# Reshaping a nanobody interface with Gilvibacter Hcp

The target was the type VI secretion system needle protein Hcp from Gilvibacter: MFGQDMPADSVKFPDDFFGRYTGMLTIDNGSNVQEIEMSFELSVTDTLGVYNYVLGYQGQAPREYLLKTVDAVKGLYQVDEQNDIVLDARLVGQTLISIFEVQGNLITTREEFFTDGRMIFEITMVQTDKPEISGGTSEEIPEVKSYPVRVVQRAYLTRRD

The starting nanobody was: QVQLVESGGGLVQPGGSLRLSCAASGFTSNRYTVAWFRQAPGKEREGVSWLLAFIPYPTYVDSVKDRFTISRHNANNTVYLQMNMLKPEDTAIYYCAATRRITWDQGESAFDYWGQGTQVTVSS

Predicted starting complex, target first:
Amino acid sequence: MFGQDMPADSVKFPDDFFGRYTGMLTIDNGSNVQEIEMSFELSVTDTLGVYNYVLGYQGQAPREYLLKTVDAVKGLYQVDEQNDIVLDARLVGQTLISIFEVQGNLITTREEFFTDGRMIFEITMVQTDKPEISGGTSEEIPEVKSYPVRVVQRAYLTRRD
Amino acid sequence: QVQLVESGGGLVQPGGSLRLSCAASGFTSNRYTVAWFRQAPGKEREGVSWLLAFIPYPTYVDSVKDRFTISRHNANNTVYLQMNMLKPEDTAIYYCAATRRITWDQGESAFDYWGQGTQVTVSS
Repeated sequence: MFGQDMPADSVKFPDDFFGRYTGMLTIDNGSNVQEIEMSFELSVTDTLGVYNYVLGYQGQAPREYLLKTVDAVKGLYQVDEQNDIVLDARLVGQTLISIFEVQGNLITTREEFFTDGRMIFEITMVQTDKPEISGGTSEEIPEVKSYPVRVVQRAYLTRRD
Repeated sequence: QVQLVESGGGLVQPGGSLRLSCAASGFTSNRYTVAWFRQAPGKEREGVSWLLAFIPYPTYVDSVKDRFTISRHNANNTVYLQMNMLKPEDTAIYYCAATRRITWDQGESAFDYWGQGTQVTVSS
């Protein structure tokens, strides 16, 4: 009958999301909330499967990275910081997700893109050497390491054409 | 070779503003945690503001929150402390400090490199 064949399969990443997105980044450490201006840009390069991935933060020079396709069918990408750091990223639906550790800090990033020109940018940060441990009290209750979230940064960005 | 050189200190009236600069050589871009510390006459040196390496995460001691802003300008490898609504109790020698680590430790011992300091005097 009338299909609701909705757009996830018909959406082309990153092609449908090119542009420069701007808004306010909220930085929440559990005690205080701060806001800074933020931008995100995704655009073509001269190389197929390689895209500009630019992060702008108030008071800082832009971070000019590359988004590189590894396997588009599997949603596998890399963010190349162009400084010998390369971060694996996975596209799940319209959300690009990376998880990486640097100097005892585990960082997750999420970029969720919408077809109406919005995106949500989010970072969480935890310390990998500071778990809270619970469980481990019987065969049926395994030990669990819980990592308190130190900081959440979130921005609701709007593309400016 | 790492060097940190502060500038921008001076005499200012209460309610005034100053911008401190820290020229940082031997570091690149956002790859170092930077902090401002201050030492008032007869007091222990205390942390004022921190900017974490890698992630844009500025923090401030409560007494300067909403008045001071830390920022970094990578093109000239300079860190700034914008100080607004200055009070006599802000009078101190201000020091720029840095480490190559992403660290949540805000104490002096977390920082490997230090500048020589710049005097800020707020005179009522």

The site lay across several Hcp strands and their adjoining loops. Hydrophobic target side chains, including I27, V102, I107, M125 and V151, sat among polar ones such as N29, Q34, R63 and Q103. The nanobody engaged this surface with all three CDRs and some framework. Numbering is sequential along each chain and follows no antibody scheme.

Every structure here was predicted, and every change in binding was computed rather than measured. Each variant was built on the current lead and compared with it.

## Variant 1: Y57N + P58F + I102M

In CDR2, the nanobody's Y57 lay against target I27, N29 and V151, and P58 made a backbone hydrogen bond to target Q34. In CDR3, I102 touched target V102 and Q103. With all three replaced, predicted binding was greatly improved, and this became the current lead.

N57 kept a hydrogen bond to target N29, while F58 covered target I27, Q34 and I36 and made backbone hydrogen bonds to N29 and N32. M102 reached target N105 and M125. The new packing plausibly outweighed losses at binder R31 and F54, though no single replacement could be credited.

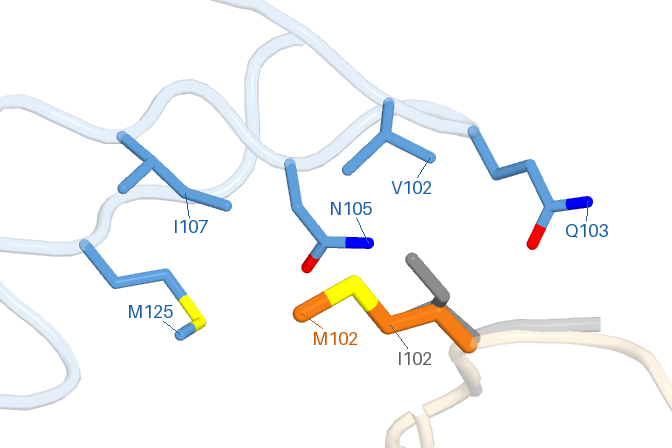
I102M, with the old side chain in gray, the new one in orange, and target V102, Q103, N105, I107 and M125 in blue. In every panel, a dashed line is a polar contact in that particular model; the text counts only contacts that most of the models share.

## Variant 2: I55M + F58H + W104Q

Binder I55 rested on target I107, I123 and M125, and F58 on the patch around target I27. W104 spanned target M125, Q127, R150 and V151 and hydrogen-bonded to N105. The variant was far inferior by the score.

The model could not place it reliably. Exchanging two hydrophobic rings for smaller, more polar groups probably gave up too much buried surface.

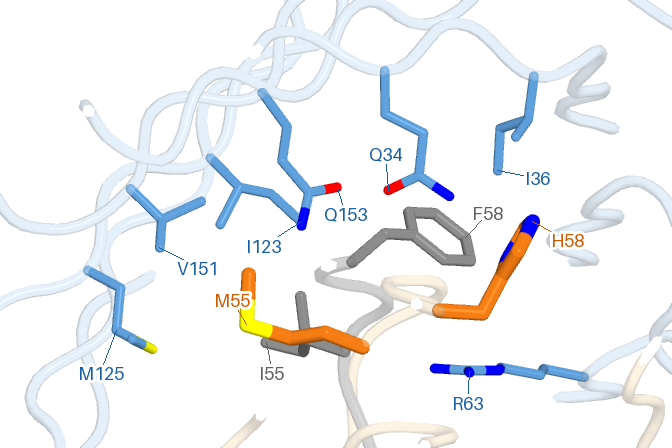
I55M + F58H beside target Q34, I36, R63, I123, M125, V151 and Q153.

## Variant 3: A53N

A53 in CDR2 had no consistent partner on Hcp. The predicted effect of asparagine was negative.

N53 hydrogen-bonded to target Q60 and made a backbone bond to target R63. However, binder N30 lost its packing against that arginine, and binder R31 came close to it, even while gaining bonds to target Y65 and E81. Repulsion between the arginines may have outweighed the gains.

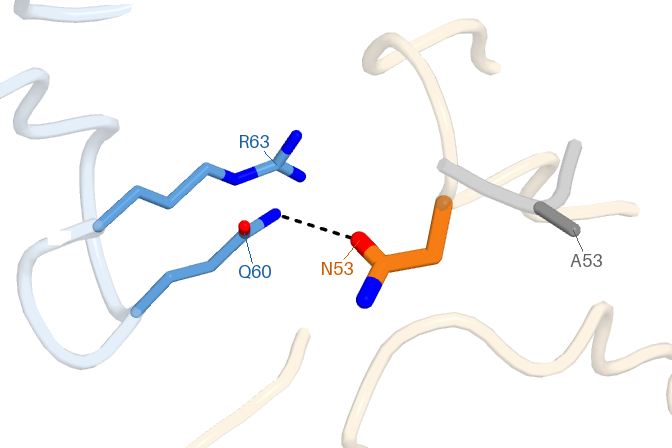
A53N with target Q60 and R63.

## Variant 4: N57I + F58Y + R101L

Binder N57 hydrogen-bonded to target N29, F58 covered target I27, Q34 and I36, and R101 in CDR3 grazed target Q103. Predicted binding was sharply reduced.

I57 traded its hydrogen bond for contact with target M125 and V151. Y58 kept the ring packing but lost the backbone bond to target N32, while L101 stayed peripheral. A weaker polar hold on that target loop was a likely cause.

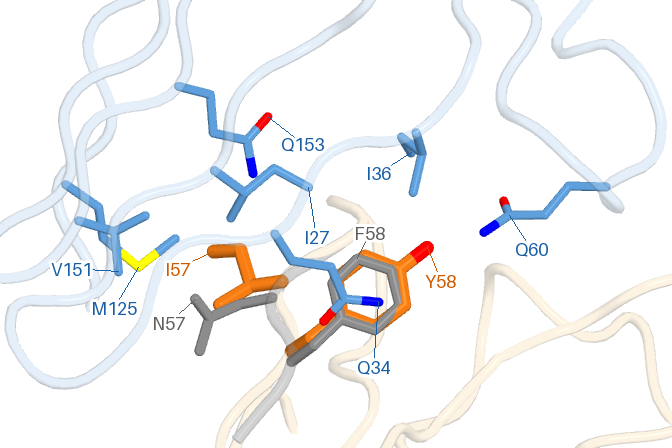
N57I + F58Y among target I27, Q34, I36, Q60, M125, V151 and Q153.

## Variant 5: F54S

In the current lead, the only steady contact of CDR2 residue F54 was a backbone hydrogen bond to target R63. With serine there, the nanobody was much less likely to bind, by the model.

No dependable complex emerged. Serine could in principle make the same backbone bond, so the contacts did not explain this. The ring may have supported the shape of CDR2.

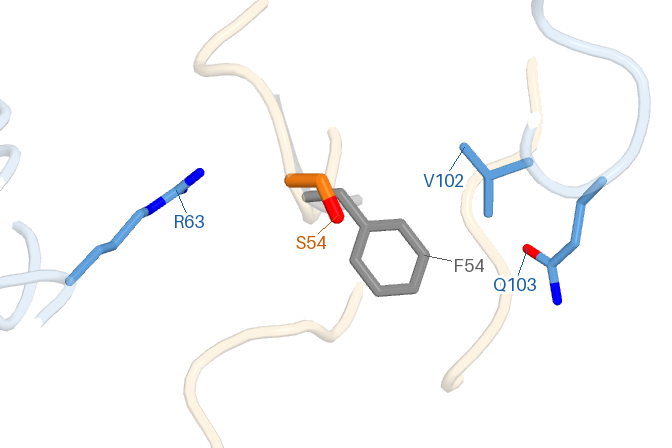
F54S near target R63, V102 and Q103.

## Variant 6: N30L + I55T + F58L

N30 in CDR1 leaned on target R63, while binder I55 and F58 occupied the hydrophobic patches around target I107 and I27. The predicted effect was strongly negative.

The binding mode became uncertain. Threonine may have brought a hydroxyl into nonpolar surroundings, and leucine may have covered less than the ring had.

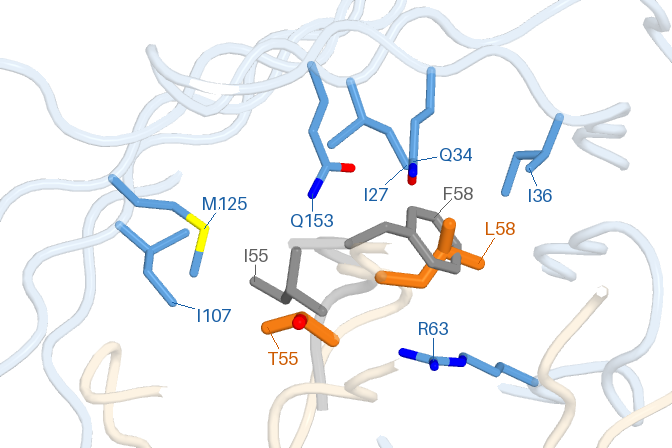
I55T + F58L with target I27, Q34, I36, R63, I107, M125 and Q153.

## Variant 7: I55R + N57L + F58L

All three replacements fell in CDR2, where I55 met target I107, I123 and M125, N57 bonded to target N29, and F58 lay over target I27, Q34 and I36. By the score, the result was far inferior to the current lead.

It had no trustworthy placement. A charge facing a hydrophobic patch would be costly, and L57 lacked an amide for hydrogen bonding, so either could have contributed.

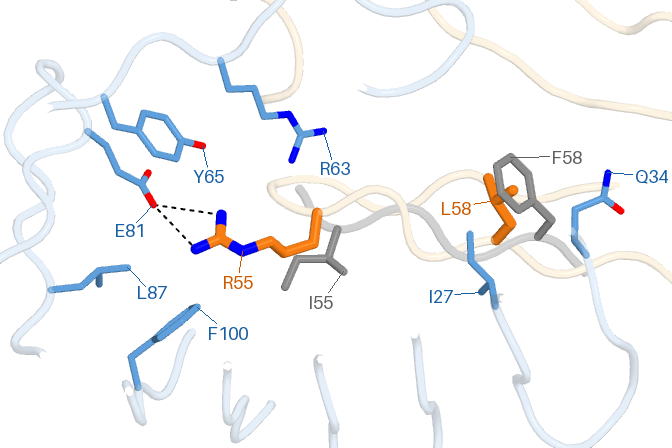
I55R + F58L with target I27, Q34, R63, Y65, E81, L87 and F100.

## Variant 8: R31Y + P56Y + F58P

R31 in CDR1 touched target N83. In CDR2, P56 sat against target I27, I36 and Y57, sharing the two isoleucines with F58. Predicted binding was reduced.

Y31 hydrogen-bonded to target E81 and N83, and Y56 added contact with target Q60. P58, however, offered only a backbone bond to target Q34, and binder I55 came off target M125. The lost hydrophobic packing probably cost more than the tyrosines supplied.

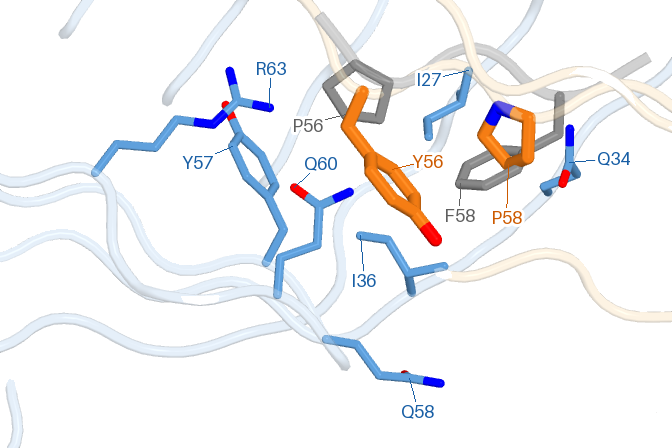
P56Y + F58P beside target I27, Q34, I36, Y57, Q58, Q60 and R63.

## Variant 9: R31S + I55V + R101Q

Binder R31 contacted target N83, I55 sat on target I107, I123 and M125, and R101 brushed target Q103. The model judged this variant much less likely to bind.

It found no convincing arrangement of the chains. Valine is only one carbon smaller than isoleucine, which hinted at a close fit at binder position 55, although the two lost arginines could also have mattered.

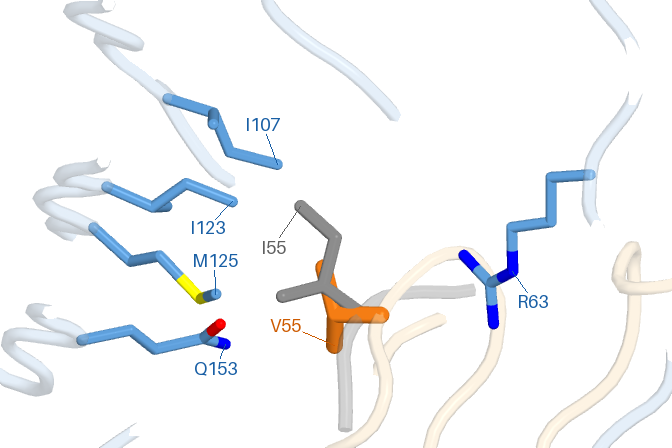
I55V with target R63, I107, I123, M125 and Q153.

## Variant 10: F54Y + I55T + N57W

Binder F54 and N57 hydrogen-bonded to target R63 and N29 respectively, and between them I55 pressed into the patch around target I107. Predicted binding was greatly reduced.

The complex was too uncertain for contacts to be read. Added polarity at 54 and 55, together with bulk at 57, may have spoiled the seating of CDR2.

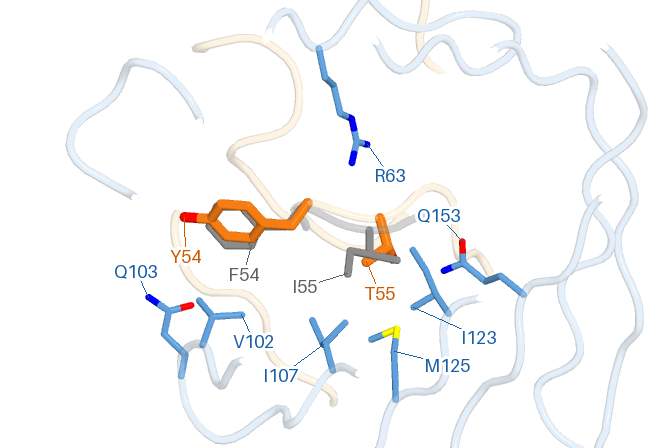
F54Y + I55T near target R63, V102, Q103, I107, I123, M125 and Q153.

## Variant 11: N30D + F58S + W104V

Binder N30 touched target R63, F58 covered the patch around target I27, and W104 stretched over target M125, Q127, R150 and V151. This combination was inferior by the score.

D30 hardly reached target R63, S58 made only backbone bonds, and V104 had no stable contact. Binder R31 regained a salt bridge to target E81, but that apparently could not make up for two missing aromatic surfaces.

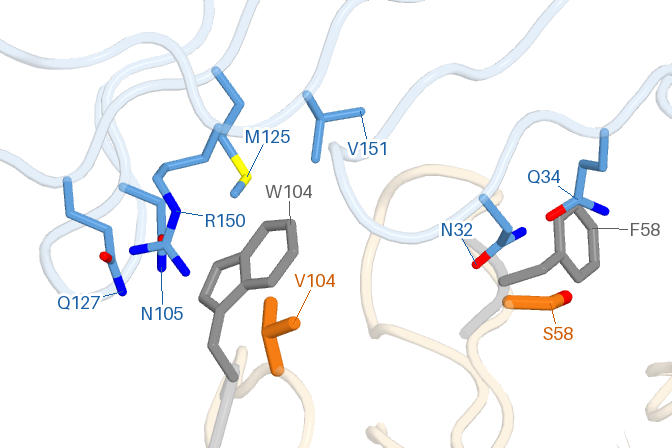
F58S + W104V with target N32, Q34, N105, M125, Q127, R150 and V151.

## Variant 12: N30D + R31F + A53N

Binder N30 and R31 lay against target R63 and N83 respectively, and A53 had no steady partner. The predicted effect was positive, and the variant became the current lead.

D30 formed a salt bridge with target R63, F31 settled onto target I85 and V102, and N53 again bonded to target Q60 and R63. A53N alone had been unfavorable, so its context may have mattered: the target's arginine now had an acid nearby and no binder R31 to repel it. The individual contributions remained unresolved.

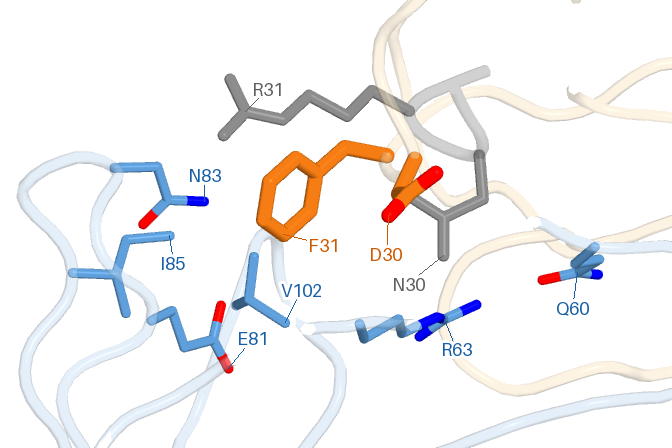
N30D + R31F among target Q60, R63, E81, N83, I85 and V102.

## Variant 13: R100H

R100 in CDR3 made only glancing contact with target Q103. Histidine left the nanobody less likely to bind, by the model.

H100 had no consistent partner, and framework N74 lost contact with target A61. These small changes offered no clear explanation.

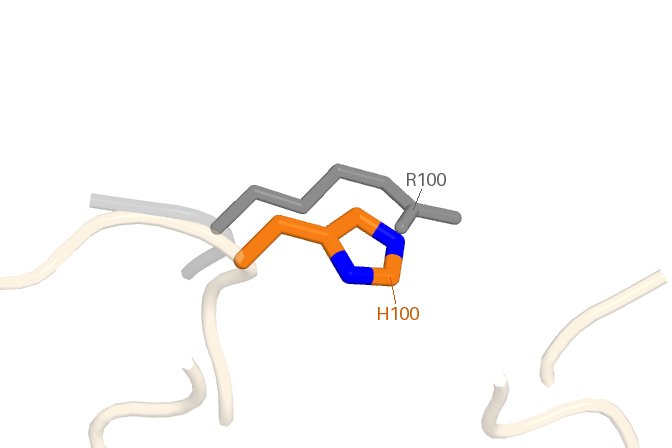
R100H, with no target residue close enough to be drawn.

## Variant 14: F54L + N57W + R100M

In the current lead, binder F54 lay against target F100, V102 and I107, besides its backbone bond to R63. N57 bonded to target N29, and binder R100 skimmed target Q103. The predicted effect was large and negative.

L54 kept only the backbone bond, W57 touched target N29 and V151 without a hydrogen bond, and M100 remained marginal. Binder F58 and Y60 also lost contacts with target N32, as did W104 with target R150. Poorer packing and a loosened target loop probably both contributed.

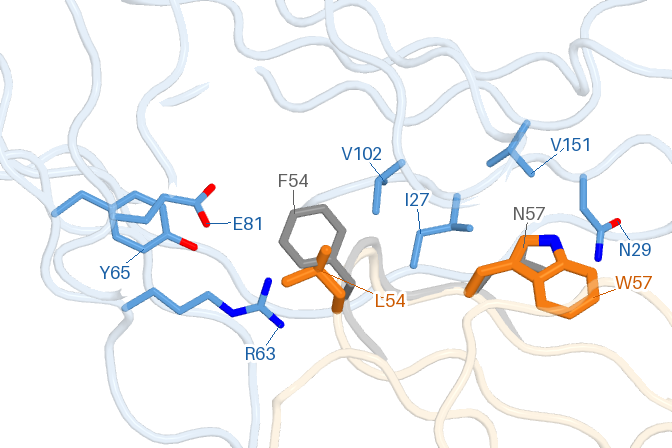
F54L + N57W with target I27, N29, R63, Y65, E81, V102 and V151.

## Variant 15: R101S

Binder R101 sat at the edge of the interface, scarcely meeting target Q103. Predicted binding was improved with serine, and the replacement was kept.

S101 was just as peripheral. Elsewhere, binder N53, I70 and R72 gained backbone hydrogen bonds to target Q60, Q34 and Q58 respectively, while binder N57 and N74 lost some contact. The benefit therefore seemed indirect, perhaps a small reseating of the nanobody.

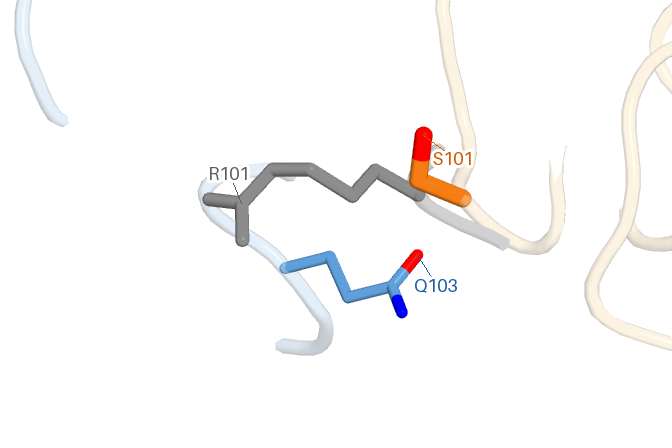
R101S beside target Q103.

## The final design: N30D + R31F + A53N + Y57N + P58F + R101S + I102M

Variant 15 was the best overall, far superior to the start by the score and with a confidently predicted interface.

Its sequence was: QVQLVESGGGLVQPGGSLRLSCAASGFTSDFYTVAWFRQAPGKEREGVSWLLNFIPNFTYVDSVKDRFTISRHNANNTVYLQMNMLKPEDTAIYYCAATRSMTWDQGESAFDYWGQGTQVTVSS

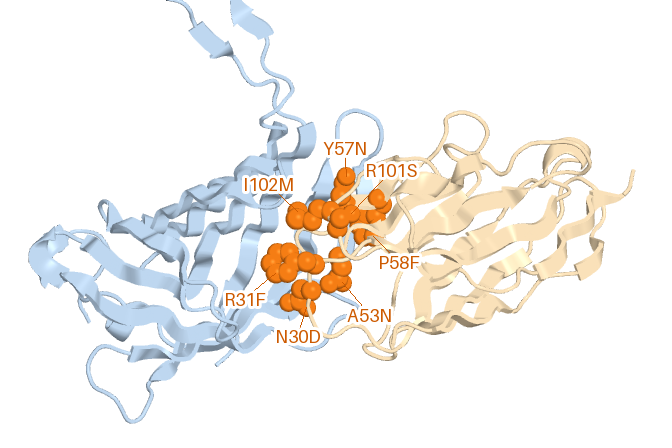
The whole final complex, with the target in pale blue, the binder in pale orange, and side chains that differ from the start as orange spheres.

## What the predictions favored

The predictions favored a hydrophobic center built from binder F54 near target F100, I55 on target I107, I123 and M125, F58 over target I27 and I36, and W104 across target M125 and V151. Of these, only F54 was tested alone, but every variant that removed any of them had reduced predicted binding.

Around that center, the model preferred an amide at binder 57 for target N29, and methionine at binder 102 against target V102 and N105. Near target R63 it favored a combination in the binder: an acid at 30, a nonpolar ring at 31 and asparagine at 53. At the CDR3 rim it preferred serine to arginine at 101, but arginine to histidine at 100.

The predictions argued against shrinking the central side chains or making them polar, against hydrophobic residues at binder 57, and against bringing positive charge close to target R63.